User: The target is the flagellar hook-basal body complex protein FliE from Sulfurihydrogenibium.

Target sequence: MKVEGLNTLPLKIDQETQINSQEKQSFADILKNFIQDVNNDLLTAKQVGQDLAVGKVENIQEAMYLIEKADISFKLLTEIRNKALEAYQEIMRMQV

Starting nanobody: EVQLVESGGGLVQAGGSLRLSCVASGIILSKYVLAWYRQPPGNERDWVATIFNTGTLYADSVKGRFTVSRDNAKNTLYLQMNSLEPEDTATYYCWDRRRNIWGQGTLVTVSS

The two are predicted to dock like this:
């Protein structure tokens, strides 16, 4: 029986688990920052839209482009969410 | 005290390039929405470019020629202007939309 390999394996597993946790935190931080960026741009677009409706913008073209770009960024975030959900569902299907 | 200070303007020949800088002092610049506007001589202020959290926007007249960028470590907004035309002659201002703060402007003159 290979007892020595099993004893060494738990130590390497701990190191790999620690690395995976650091990767999850880094990826989670990147995703969180992108979500915050999209949310903040949507809030800006909402305020700009209200200002545009009452003629309080500095430039109409800028205001319209800001609103359009925020919508595109939100659609991108939605597509990322949908792809993540698809990958999760495929993993759950494999485990069943 | 928050101030925006533009620099890098000057005289340049048509077809040439310039890079403008806008340095914030007093606080860290918002990274959400910062803009470049310009006022040609005798005309109203007009939009050039805007940088916000997820991207950049350009007026149609400068798209493909101008690039806006931001260096958060230096608290600086940049406008790279290429293929300059006489119609680009103006005083260029940076603007923080959220704080409604304008810089004093930097003059760009493009000669033909």

All structures and binding outcomes here come from computational prediction rather than measurement. What happens with Y32F and R97I in the binder?

Reply: Computed binding drops sharply, and the mutant cannot be placed reliably. In CDR3, R97 originally lies against target V48 and forms a salt bridge with target E62, which isoleucine cannot replace. That seems the likelier cause, since Y32 in CDR1 has no steady contact.

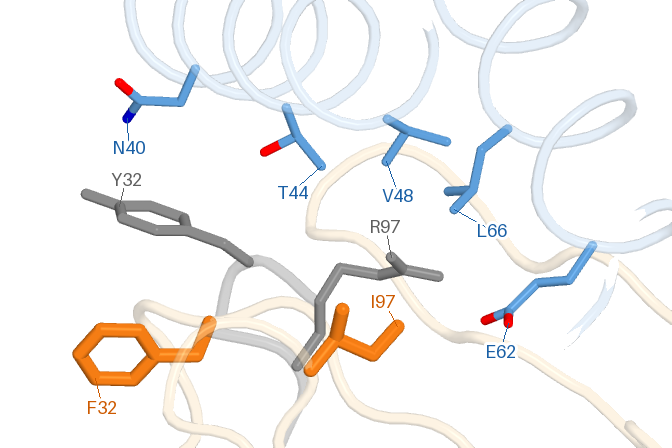
R97I and Y32F on the starting pose near target T44, V48 and E62, with old side chains gray, new ones orange and target residues blue. These views use one predicted model apiece and draw its polar contacts as dashes; the text goes by what most predictions agree on, which may be fewer bonds.

User: What about F52W with A59L?

Reply: The calculation strongly disfavors this CDR2 pair and finds no dependable pose. F52 rests against target D41, L66 and K69, while A59 grazes target Q61. Both replacements are bulkier, so either might crowd the interface.

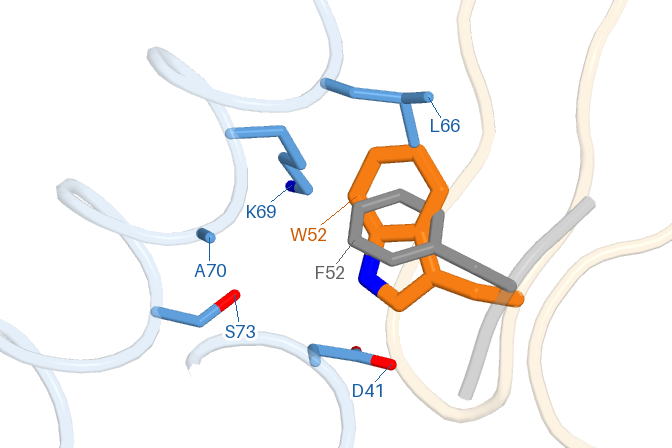
F52W overlaid on the starting pose beside target D41, L66 and K69.

User: And A35Y with N53K?

Reply: This is a far poorer predicted binder, with no settled placement. Tyrosine may not fit where A35 in CDR1 skims target E62, and lysine may disrupt the hydrogen bonding of N53 in CDR2 to target D41. This mutant cannot separate the two.

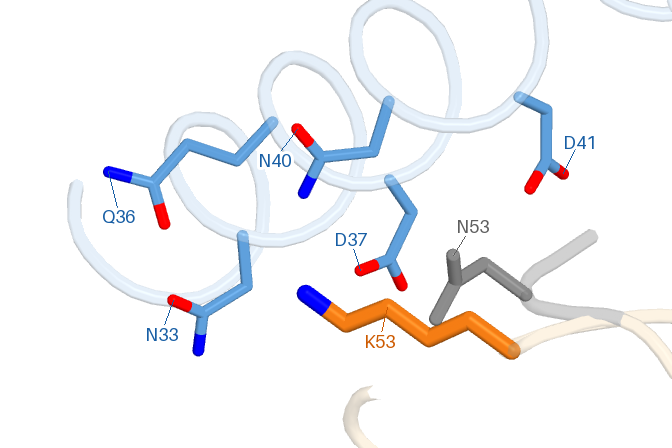
N53K on the starting pose near target D37 and D41.

User: How do Y32M and N53Q fare?

Reply: Computed binding is essentially unchanged, so the start remains the running best. Binder position 32 still has no steady contact. Q53 keeps the packing against target D37 and D41 and the backbone hydrogen bond to D41, suggesting that the lost side-chain bond is dispensable.

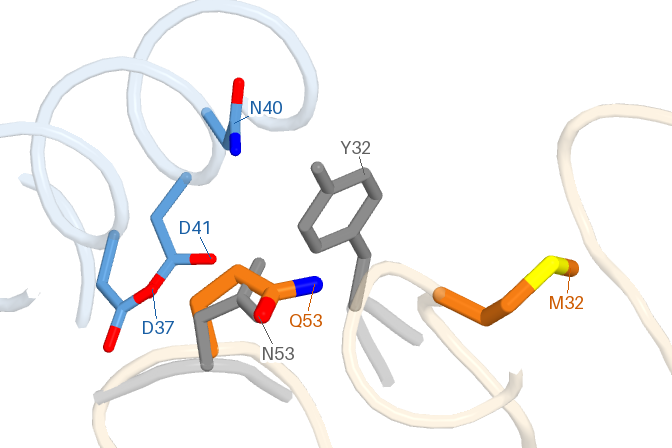
N53Q and Y32M with target D37, N40 and D41.

User: What do Y32L and T54N do?

Reply: The modelled interaction gets much weaker. In CDR2, T54 nestles against target D37, V38 and S73, hydrogen bonding to D41 and S73. N54 bonds to target D41 and K69 but loses V38 and S73. Binder N53 switches its bonding from target D41 to D37, and framework D46 loses its bond to target N59. With L32 making no steady contact, a poorer fit at 54 is plausible.

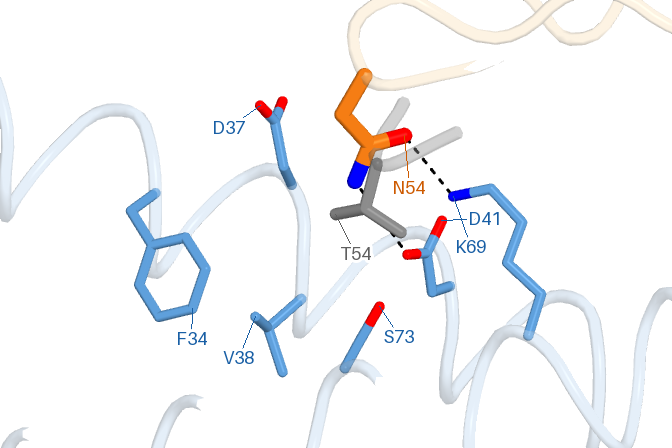
T54N among target D37, V38, D41, K69 and S73.

User: And Y32N with T54D?

Reply: These are predicted to weaken binding greatly, leaving no reliable pose. Binder Y32 has no steady contact to lose, but aspartate at 54 would put negative charge beside target D37 and D41, probably repelling them.

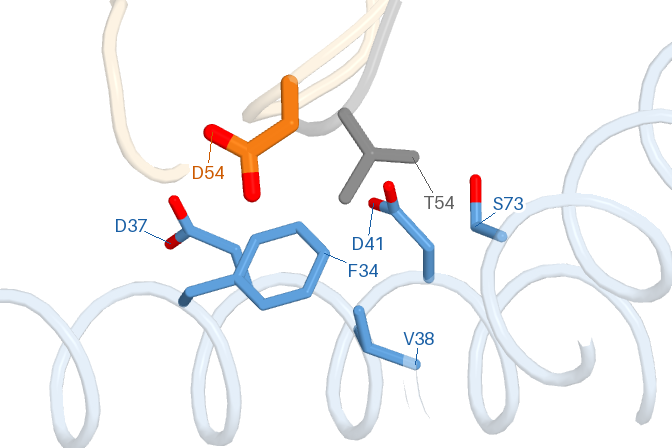
T54D superimposed on the starting pose near target D37, D41 and S73.

User: What about T54S, L57D, W95Y and R97N together?

Reply: Computed binding falls steeply, and the placement becomes uncertain. Besides trimming T54, this puts a charge where L57 in CDR2 lies against target Y65, L66 and K69. In CDR3, it shrinks the ring touching target E58 and removes the charge paired with target E62. Any of these could contribute.

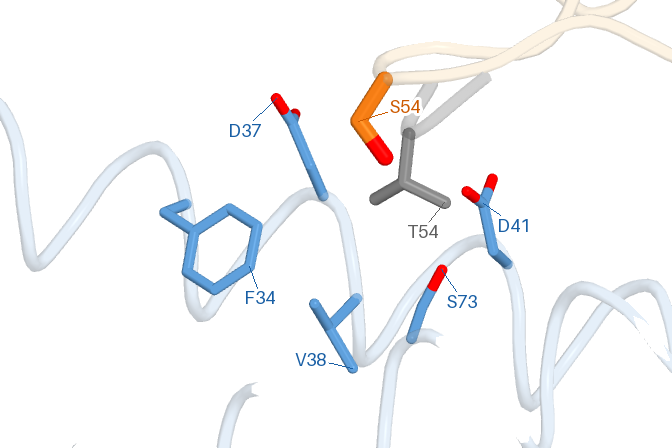
T54S on the starting pose beside target V38, D41 and S73.

User: How about V33A with R97Y?

Reply: The pair is heavily disfavored by the calculation, with no trustworthy pose. Alanine offers less surface where V33 in CDR1 meets target T44. Tyrosine is large but neutral, so losing the salt bridge to target E62 is again a suspect.

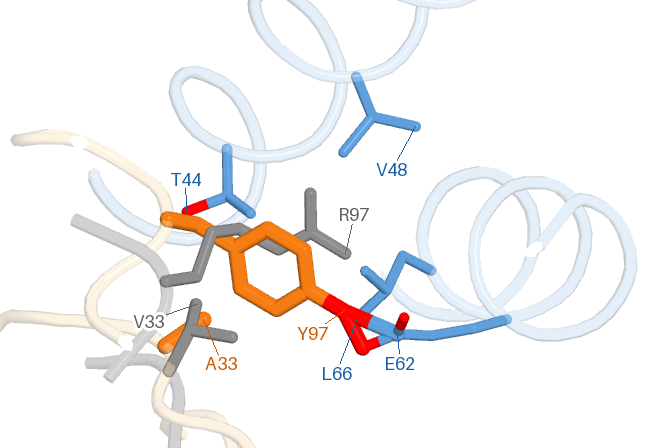
R97Y and V33A with target T44, V48 and E62.

User: What happens with N53T and T54I?

Reply: The mutant is a much poorer predicted binder and has no clear position on the target. Isoleucine keeps the branching of T54 but lacks its hydroxyl, suited to target D41 and S73. Changing binder N53 may disturb the same polar patch.

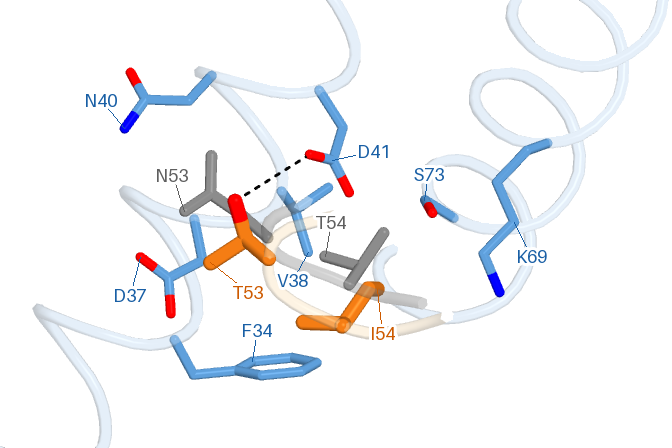
T54I and N53T near target D37, D41 and S73.

User: And V33A with T54S?

Reply: Computed binding goes down, though less drastically. S54 preserves hydrogen bonding to target D41 and S73 but loses threonine's packing, and A33 only brushes target T44. Binder N53 also loses its side-chain bond to target D41, while R97 gains contact with target L66. Reduced packing at either substituted position could explain the decline.

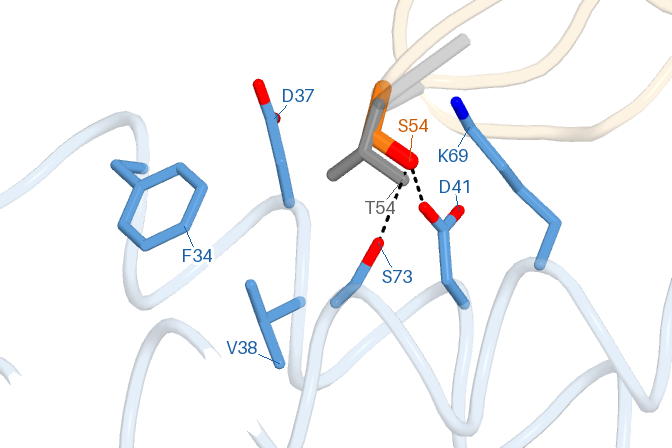
T54S with target D37, V38, D41 and S73.

User: What about Y32F with F52Q?

Reply: The modelled interaction gets stronger, making this the running best, and both substitutions carry forward. Q52 still touches target L66 and adds a hydrogen bond to target D41, so an amide may suit this partly charged surface better than a ring. Its neighbors adjust: N53 bonds to target D37 instead of D41, and T54 trades its backbone bond to target D41 for packing there and a bond to target K69. F32 has no steady contact, which points toward Q52, though neither substitution is isolated.

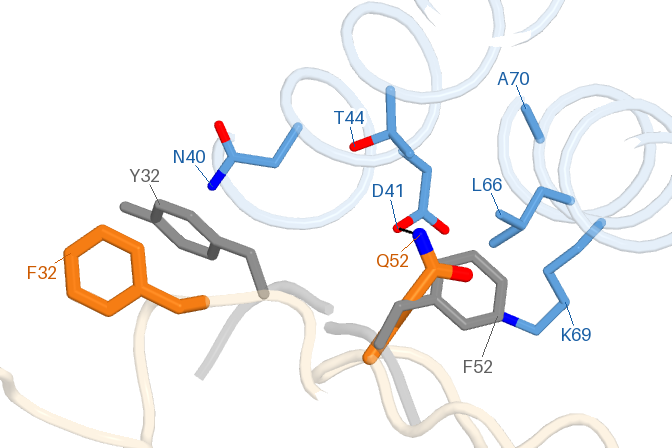
F52Q and Y32F with target D41, L66 and K69.

User: From there, what do V33A, A35V, T50V and T54R do?

Reply: They are predicted to weaken binding severely, and no convincing pose emerges. Valine lacks the hydroxyl with which T50 in CDR2 bonds to target E62, and arginine may be too long for the niche of T54 among target D37, D41 and K69. The CDR1 substitutions also alter light contacts with target T44 and E62, so the cause stays open.

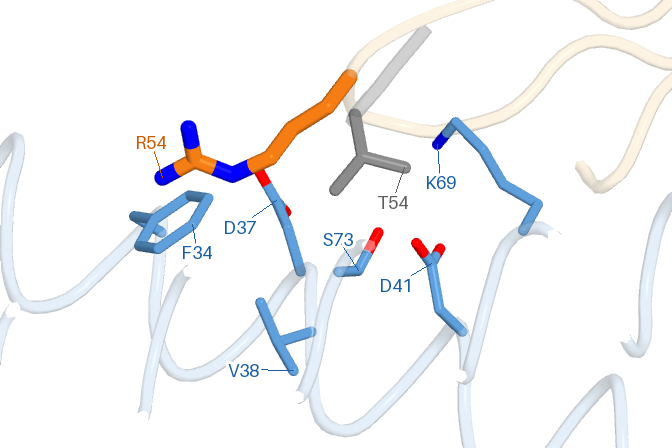
T54R on the earlier pose near target D37, D41 and K69.

User: How do V33D, N53K, Y58E and R98K fare?

Reply: Computed binding goes up, and all four substitutions join the running best. Where valine only grazes target T44, D33 packs and hydrogen bonds. K53 loses the hydrogen bond to target D37 but stays against it, perhaps helped by opposite charge. Binder position 58 still just skims target Y65, and 98 has no steady contact, so contacts reveal no role for either. D33 is a plausible contributor, but none can be credited alone. Lysine's acceptance here hints that A35Y was the earlier problem, although the surrounding sequence differs.

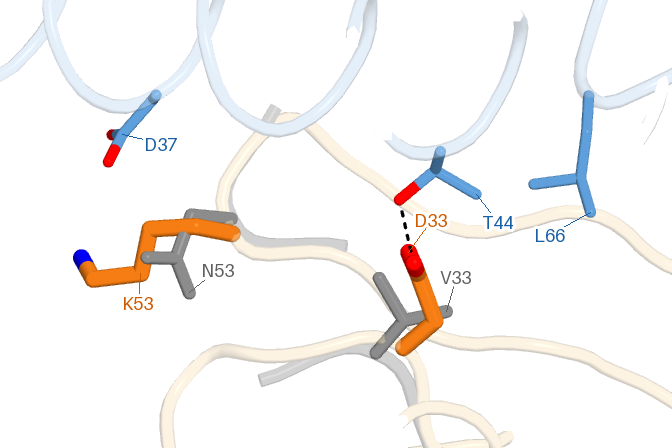
N53K and V33D with target D37, T44 and L66.

User: And D33E with T54Y?

Reply: The calculation strongly disfavors them against the new running best and cannot settle on a pose. The longer glutamate may misalign the bond to target T44, while tyrosine may crowd target D37, D41 and K69.

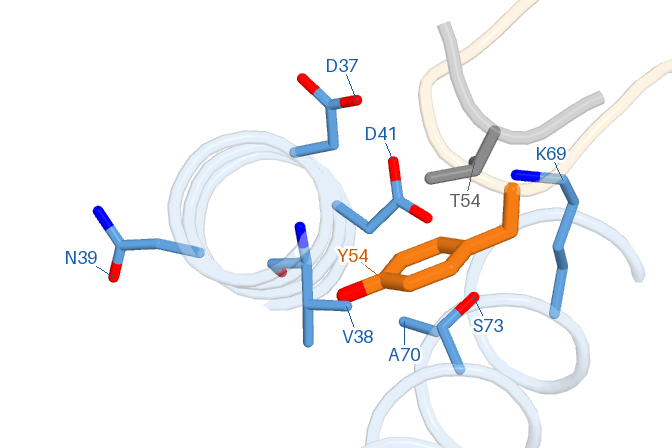
T54Y overlaid on the earlier pose beside target D37, D41 and K69.

User: What about D33L, G55Y, E58R and W95Y in the binder?

Reply: The modelled interaction becomes far weaker, without a reliable placement. Leucine cannot keep aspartate's hydrogen bond to target T44, and Y95 offers target E58 a smaller ring. In CDR2, Y55 adds bulk near target K69 and R58 reverses a charge near target Y65. Their individual effects are unresolved.

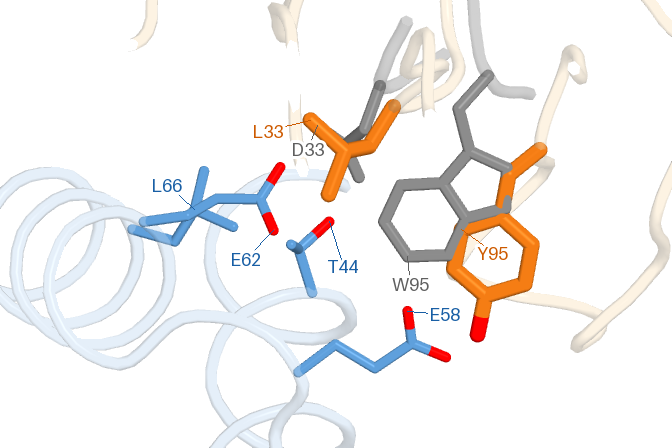
D33L and W95Y with target T44, E58 and E62.

User: What happens with T50A and G55E?

Reply: Computed binding goes down sharply, and the pose is uncertain. Alanine removes the hydroxyl that bonds to target E62. G55 hardly contacts target K69, but replacing glycine could strain the CDR2 turn, so either substitution may matter.

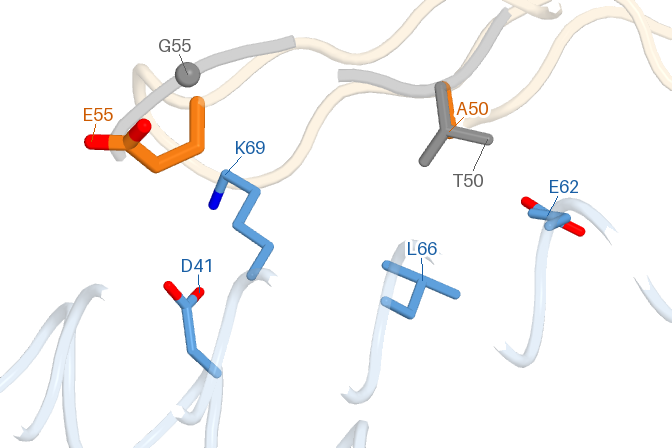
G55E and T50A on the earlier pose near target E62 and K69.

User: Which design comes out best, and what does this target want?

Reply: The best carries Y32F, V33D, F52Q, N53K, Y58E and R98K. It is a far better predicted binder than the start, with moderate confidence in the modelled interface.

Final sequence: EVQLVESGGGLVQAGGSLRLSCVASGIILSKFDLAWYRQPPGNERDWVATIQKTGTLEADSVKGRFTVSRDNAKNTLYLQMNSLEPEDTATYYCWDRKRNIWGQGTLVTVSS

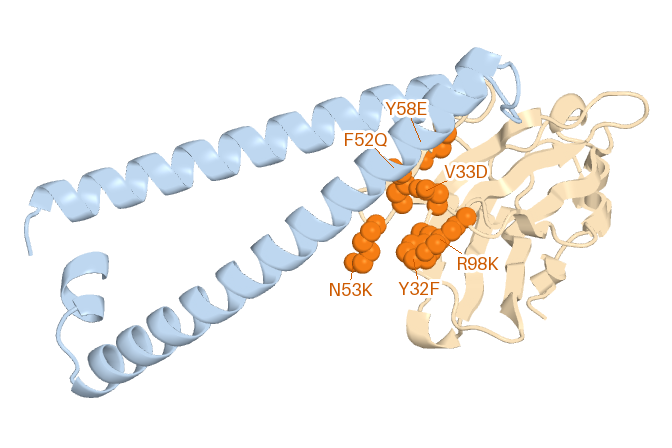
The final complex, with the target pale blue, the binder pale orange and side chains that differ from the start as orange spheres.

The predictions favor polar side chains that also pack closely. Around target D37, D41 and K69, that means binder Q52 and especially the compact T54, with more latitude at 53. Binder D33 supplies a short hydrogen bond acceptor for target T44. Target E62 takes a positive charge from binder R97 and hydroxyls from T50 and Y37.

Binder L57 provides hydrophobic packing against target Y65, L66 and K69, while the binder's aromatic Y37, W47, W95 and W102 cover the stretch from target E58 to Y65. Framework D46 and D60 add hydrogen bonds there, though no mutant tests the framework contacts.

The calculation disfavors every mutant that replaces T54, neutralizes R97, removes the T50 hydroxyl, shrinks W95 or enlarges A35 or G55. These substitutions always come with others, so avoiding them is an inference from recurring patterns.